The target was the cell division protein ZapA from the Bacteroidota/Chlorobiota group.

Target sequence: MADPEPTKSIRVRILGREYALRVREDDEAHTRRIASSVDARMKQFKDNHPDQAELTTAVMTALTLAEELYLQREEHEDGTTALNEELARLSKQLEEATPAPDDAPDADAQAAGDSPDGPTP

Starting minibinder sequence: MDKLKELLSWAKDFLENDDDDDFDDDEEEFVEALIEFLEELLAEAKANAKGKGKGGDFIFEFEGDPDDPLDIFIIFALMIAFLVENNS

Co-folded model of the target and the binder:
């Protein structure tokens, strides 16, 4: 707050949505280039996967960039413990959501002992 | 690294195979976990910049309070892209 550098509000468009960003005046061109790069990545994803929802596009683009950043940080330092713990947690949640939905929504389906397998008493 | 690539593959399969437009409980939990992961990534990157004595601010600040997951992930992608370029 002690820095009286002039700032301004700009609008950038990504996936057809506008976002207001506050930037230093000298950083406007750089910020617009970053936003254009992100928009191009997302449009490329949509062109390659035309049946995917826009949310999927945004999620996958963010995760791809996170992978790039994580690799840069691992090179500088021995990786971040917090990121590794979060990755482990996400893997566990994916495992709970993915490997069971088909073969066992069985909160107890097998325990339905009154199934009509027999002539009911 | 192998974990992150596995996560990306699982997320892609999960999101592509869900034909329902509705989020079920598992999808909501997965999206929330992704948001937490990205928030922690950004917080750690910002703290690391401060440790170098450079102030640690991004060159831009988002003006708004997004609560739509689509907007949230678009903003995350924008912030991460800045960090990727700034660290290269």
């Amino acid at each position: 707050m002690a820095d009286p550098e002039p700032t301004k509000s700009i609008r950038v468009r990504i996936l057809g949505r506008e976002y207001a960003l506050r930037v230093r005046e000298d950083d406007e061109a750089h910020t617009r280039r970053i936003a254009s790069s992100v928009d191009a990545r997302m449009k490329q994803f949509k062109d390659n996967h035309p049946d995917q929802a826009e949310l999927t596009t945004a999620v996958m683009t963010a995760l791809t960039l996170a992978e790039e950043l994580y690799l840069q940080r691992e090179e500088h330092e021995d990786g971040t413990t917090a990121l590794n713990e979060e990755l482990a947690r996400l893997s566990k949640q994916l495992e709970e959501a993915t490997p069971a939905p088909d073969d066992a929504p069985d909160a107890d389906a097998q325990a339905a002992g009154d199934s009509p397998d027999g002539p009911t008493p | 690294m192998d974990k992150l690539k596995e996560l990306l593959s699982w997320a892609k399969d999960f999101l592509e195979n869900d034909d329902d437009d509705d989020f079920d409980d598992d999808e909501e939990e997965f999206v929330e976990a992704l948001i937490e992961f990205l928030e922690e990534l950004l917080a750690e990157a910002k703290a690391n910049a401060k440790g170098k004595g450079k102030g640690g601010d991004f060159i831009f600040e988002f003006e708004g309070d997004p609560d739509d997951p689509l907007d949230i992930f678009i903003i995350f992608a924008l912030m991460i892209a800045f960090l990727v370029e700034n660290n290269s």

All structures here were computed models of the binder with its target, and all binding outcomes were predictions, not measurements.

The first variant made the binder replacements L70→F and F73→L, and was predicted to bind about as well as its parent, the starting design. In helix 3, the larger F70 kept leucine's contacts with target R17, E54 and L55 and also reached L15 and A58, while the smaller L73 still lay against target A58 and V59. Both sites seemed to accept either an aromatic or an aliphatic side chain. Neither replacement was kept.

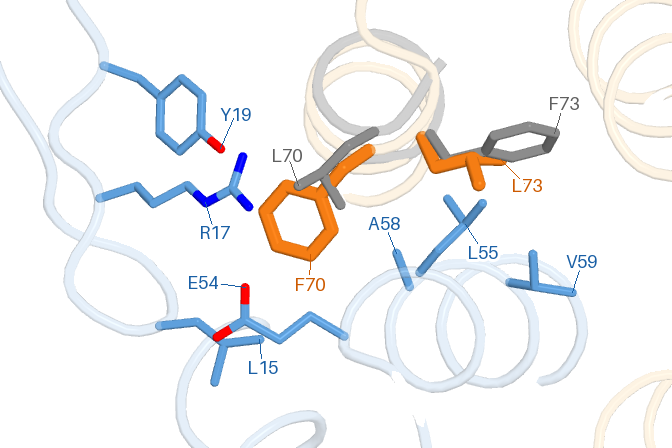
Binder L70→F and F73→L near target L15, R17, L55, A58 and V59, with old side chains in gray, new ones in orange and target residues in blue. In every panel, a dashed line is a polar contact in that particular model; only those that persist from model to model count as bonds in the text.

With N48→D and I80→L, the modelled interaction got stronger. In helix 2, N48 had only grazed target R73, whereas the negatively charged D48 formed a salt bridge with it, despite lying near target E77. In helix 3, L80 kept isoleucine's contacts with target L65 and A66 but exchanged L69 for A62. Either the charge pairing or the altered hydrophobic fit could have explained the gain, and this variant became the parent.

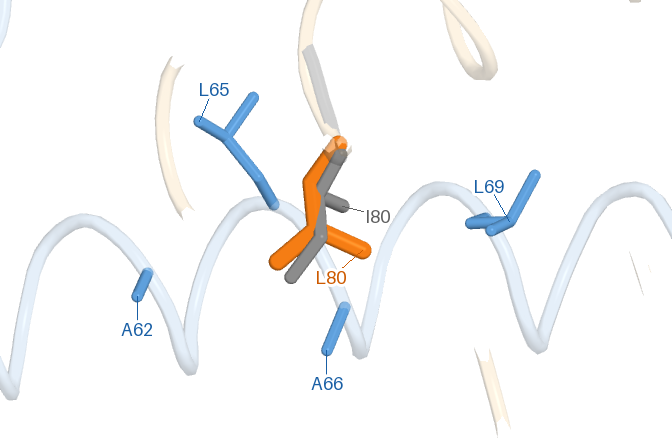
Binder I80→L beside target A62, L65, A66 and L69.

The pair E16→S and N87→Q was predicted to be harmless but no improvement. Binder E16 in helix 1 had rested on target Q52, and binder N87 in helix 3 on target Q72, while their replacements only brushed the target. Neither contact appeared essential, and the parent was unchanged.

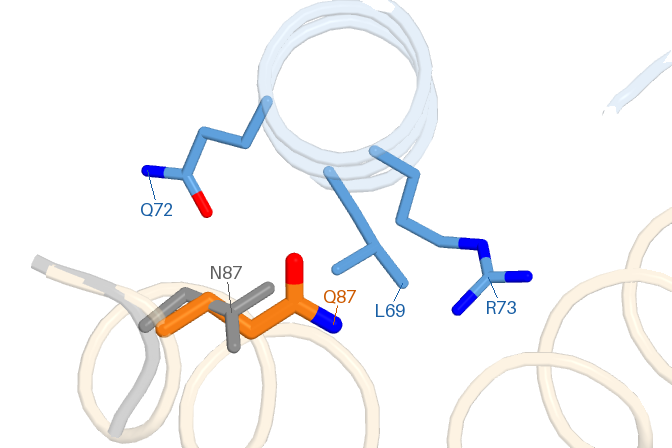
Binder N87→Q with target L69, Q72 and R73.

The calculation disfavored E36→P with F73→Y, and both were dropped. Binder E36 had sat near the like charge of target E86, and P36 made no lasting contact. Y73 added target L55 to the A58 and V59 that phenylalanine had touched, but the binder shifted and lost packing elsewhere, including that of its F62 on target L21. Proline lacks a backbone hydrogen bond donor and may have distorted helix 2, though a tyrosine hydroxyl on a nonpolar patch could also have been costly.

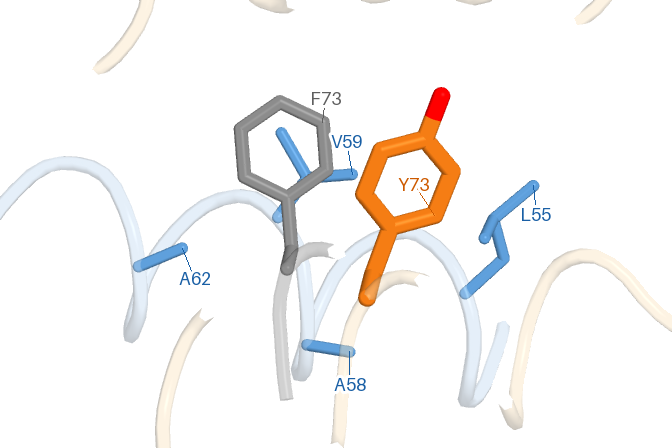
Binder F73→Y against target L55, A58, V59 and A62.

A variant carrying L41→F and I59→P was predicted to bind more tightly and became the parent. In helix 2, F41 retained leucine's contacts with target A66, L69 and L83 and extended to Y70, a plausible partner for an aromatic ring. In the binder's loop, I59 had only skimmed target R22 and V23, whereas P59 settled against target D27. Broader hydrophobic coverage or a stiffer loop might have helped, but the two were not separated.

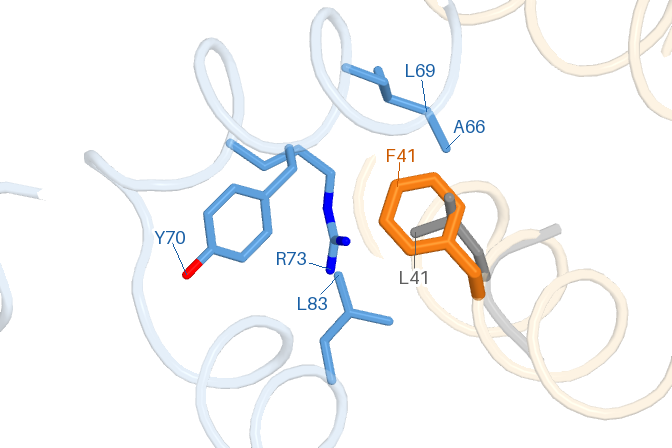
Binder L41→F among target A66, L69, Y70, R73 and L83.

Combining L7→V and F82→Q left the modelled interaction about as strong as before. Shortening binder L7 in helix 1 removed its contact with target L90, and Q82 in helix 3 hydrogen-bonded to target H30 where phenylalanine had packed against it. Binder F37 also came away from target L87 and L90, so this far end of the target helix may have contributed little, or gains near H30 may have offset the loss. The parent was retained.

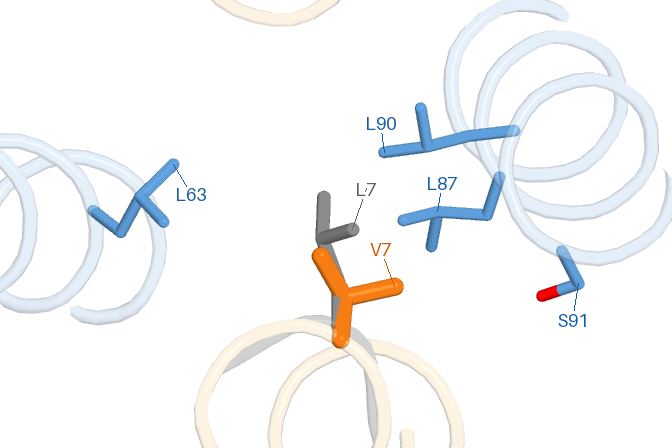
Binder L7→V with target L63, L87, L90 and S91.

By the model, S9→N with L70→I made binding neither more nor less likely, and the pair was set aside. Binder position 9 in helix 1 had no stable target contact with either side chain. I70 met the same target residues as leucine, R17, E54 and L55, suggesting that the position of the side chain's branch mattered little there.

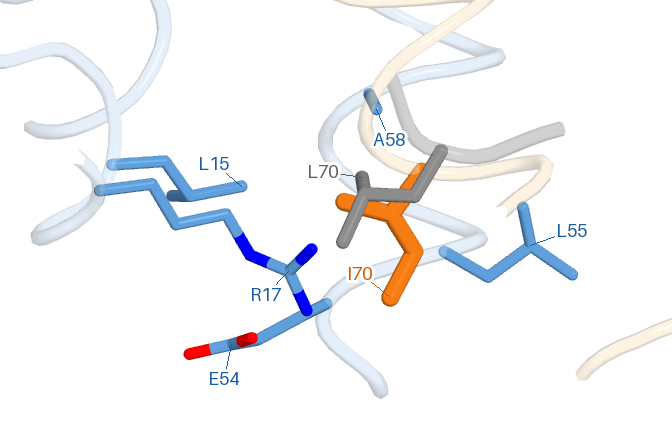
Binder L70→I near target L15, R17, E54, L55 and A58.

The replacements F41→T and A77→G were predicted to be harmful together. The small, polar T41 touched and hydrogen-bonded to target Y70 but gave up the ring's contacts with A66, L69 and L83. In helix 3, G77 lacked the methyl group that had rested on target A62, and glycine also tends to destabilize helices. Both replacements removed nonpolar surface from the interface, a likely reason for the decline, and neither was kept.

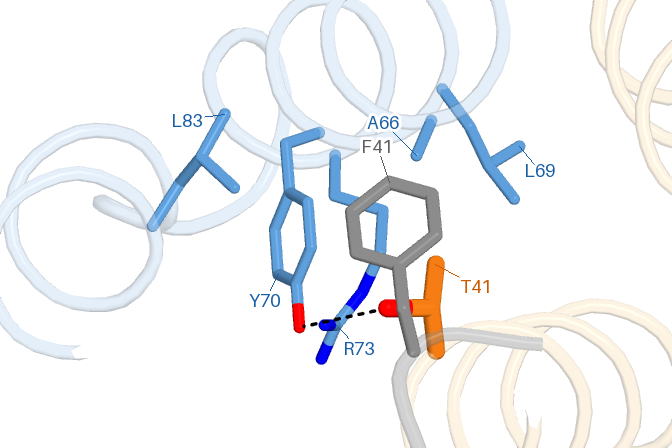
Binder F41→T among target A66, L69, Y70, R73 and L83.

M1→S together with L15→M was favored by the calculation. At the binder's N terminus, S1 stayed against target Y70, as methionine had, and added a backbone hydrogen bond to it. In helix 1, the longer, flexible M15 kept leucine's contacts with target T56 and V59 and also reached M60. One or both additions apparently outweighed the contacts that binder K3 and L4 lost, including those with target L87. This variant became the parent.

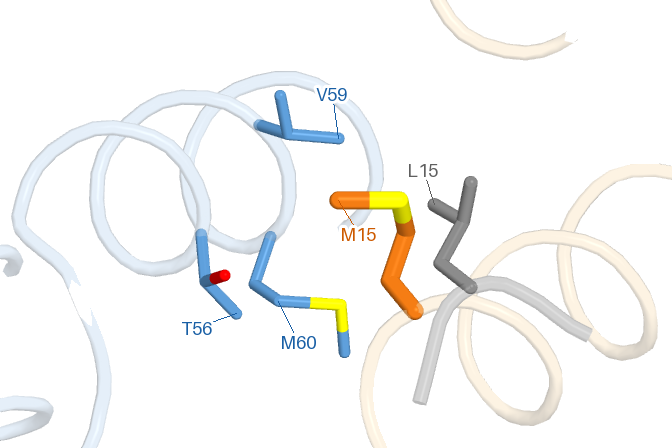
Binder L15→M beside target T56, V59 and M60.

Predicted binding was essentially unchanged by D68→E and L70→V, so the parent stood. In the loop before helix 3, the longer E68 preserved aspartate's salt bridge with target R17. The smaller V70 still reached target R17, E54 and L55. Each replacement kept the chemical character of its position, which may have mattered more than length.

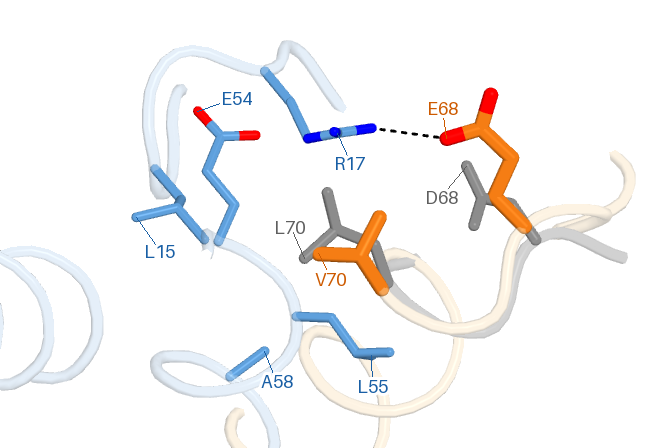
Binder D68→E and L70→V near target L15, R17, E54, L55 and A58.

When L70→V was paired with K52→R, the calculation again showed no clear preference. V70 maintained leucine's contacts as before. In helix 2, K52 had formed a salt bridge with target E77, while R52 lay against target H76 instead, suggesting that the bridge was dispensable or that the new contact compensated. Neither replacement was carried forward.

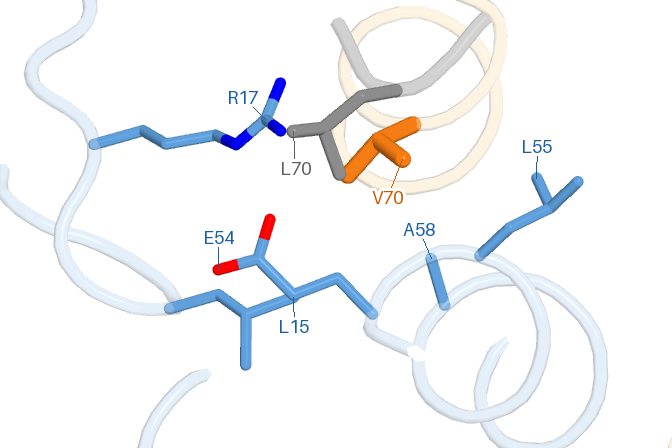
Binder L70→V near target L15, R17, E54, L55 and A58, with the parent overlaid on the variant's pose.

A variant with D19→G and K52→R was about as likely to bind as the parent, by the model, and was not adopted. Binder loop position 19 had no persistent target contact before or after. R52 again traded the salt bridge with target E77 for packing on H76, further evidence that this particular charge pair was optional.

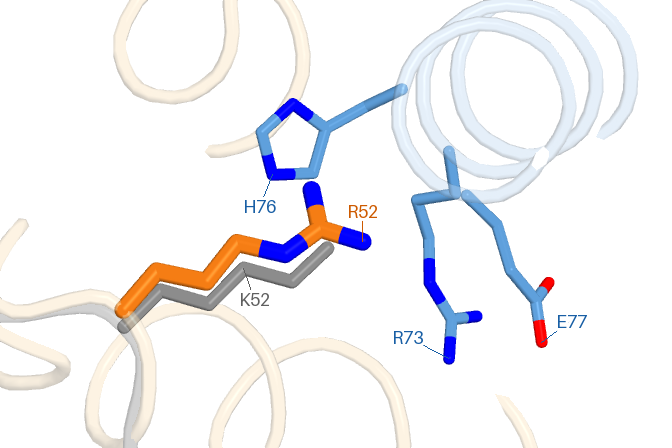
Binder K52→R with target R73, H76 and E77.

F37→Q and the reversion P59→I were predicted to be harmless, with no gain. In this parent, F37 in helix 2 no longer held a steady target contact, and Q37 made none either. I59 touched target L21 in place of proline's contact with D27, and the neighboring binder F60 moved from target L21 and T31 to T7 and R22. The loop seemed able to sit in more than one way without needing proline. The parent remained in place.

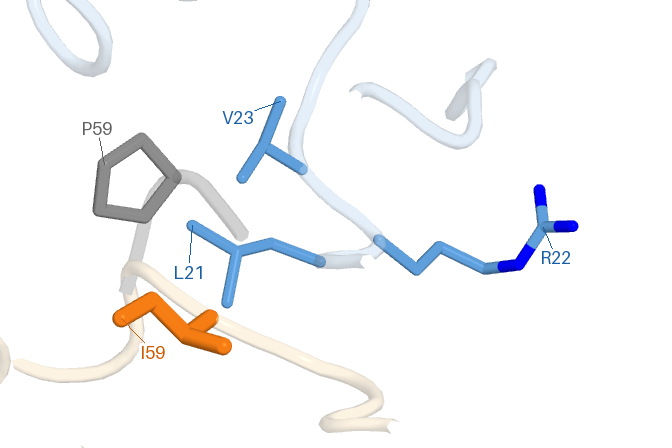
Binder P59→I beside target L21, R22 and V23, with the parent overlaid on the variant's pose.

The modelled interaction held steady with L7→M and F62→Y. Binder position 7 made no lasting target contact as either leucine or methionine. In the loop, Y62 lay on target Y19 and L21 just as phenylalanine had, so the ring appeared to do the same job with or without a hydroxyl. Neither replacement was retained.

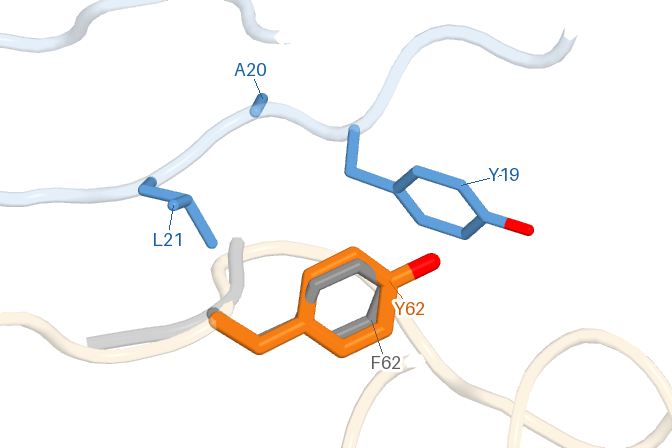
Binder F62→Y against target Y19, A20 and L21.

With F41→W and the reversion L80→I, the binder was predicted to bind more weakly, and the parent was kept. The bulkier W41 touched target A66 and L69 but lost Y70, while I80 shifted back from target A62 to L69. Binder D48 also lost its salt bridge with target R73. Tryptophan may have been too large for the site, and isoleucine may have undone part of an earlier gain, but their effects could not be told apart.

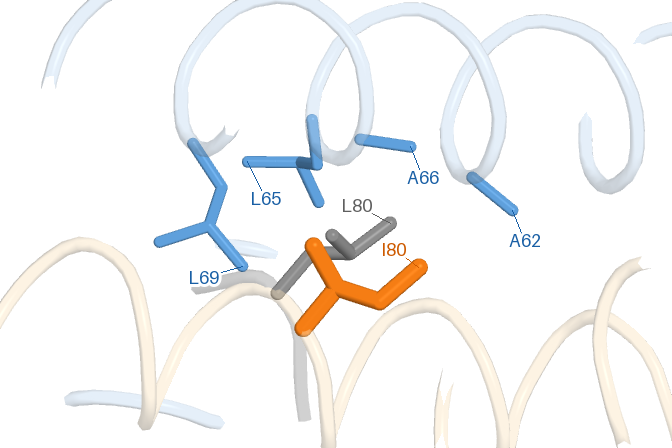
Binder L80→I beside target A62, L65, A66 and L69.

The modelled interaction got weaker with L4→A and L34→D, and the variant was discarded. In helix 1, A4 still touched target Y70, though with a smaller side chain. In helix 2, L34 had packed against target L63, whereas D34 left it and only grazed V59. Placing a charge beside this hydrophobic stretch was a plausible cause, although trimming binder L4 could have contributed.

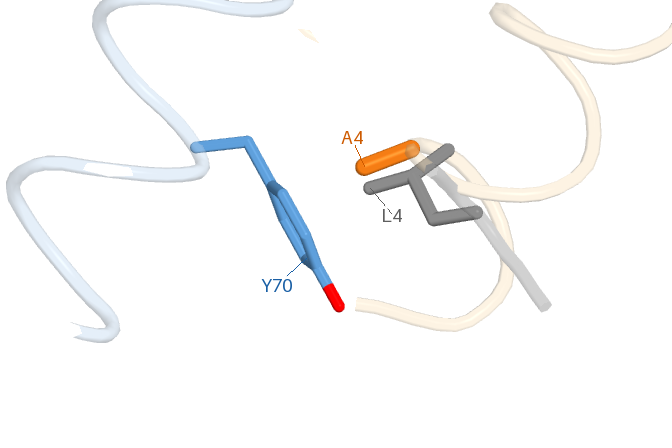
Binder L4→A next to target Y70.

The best design overall carried M1→S, L15→M, L41→F, N48→D, I59→P and I80→L. It was predicted to bind far more tightly than the starting design, and its interface was modelled with confidence.

Final sequence: SDKLKELLSWAKDFMENDDDDDFDDDEEEFVEALIEFLEEFLAEAKADAKGKGKGGDFPFEFEGDPDDPLDIFIIFALMLAFLVENNS

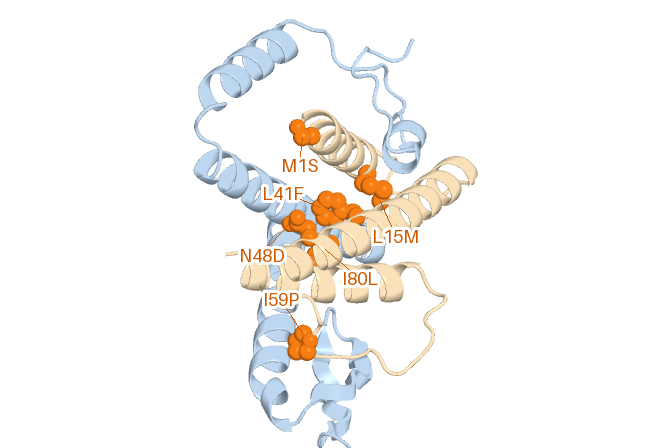
The whole final complex, with the target in pale blue, the binder in pale orange and side chains that differed from the start as orange spheres.

Taken together, the predictions favored broad hydrophobic coverage of the target helix from L55 to Y70. Binder M15, L34, L38, F41, F73, A77 and L80 supplied much of it. The preferred combinations had methionine at 15, phenylalanine at 41 and leucine at 80, along with serine at 1 and an aspartate at 48 facing target R73, although every replacement was tested in a pair. Binder I74 and L78 covered a further nonpolar patch around target I14, binder E61 and E63 paired through their backbones with the target strand at R22 and A20, and binder D71 engaged target R17 and Y19. Those binder positions were never varied, so their value was inferred from the structure alone.

The calculation tolerated several hydrophobic side chains at binder position 70, leucine at 73, either acid at 68, either phenylalanine or tyrosine at 62, and either lysine or arginine at 52. The disfavored variants suggested what to avoid in the binder: a small polar or oversized residue at 41, a charge at 34, a return to isoleucine at 80, proline at 36 or glycine at 77 within the helices, and possibly tyrosine at 73.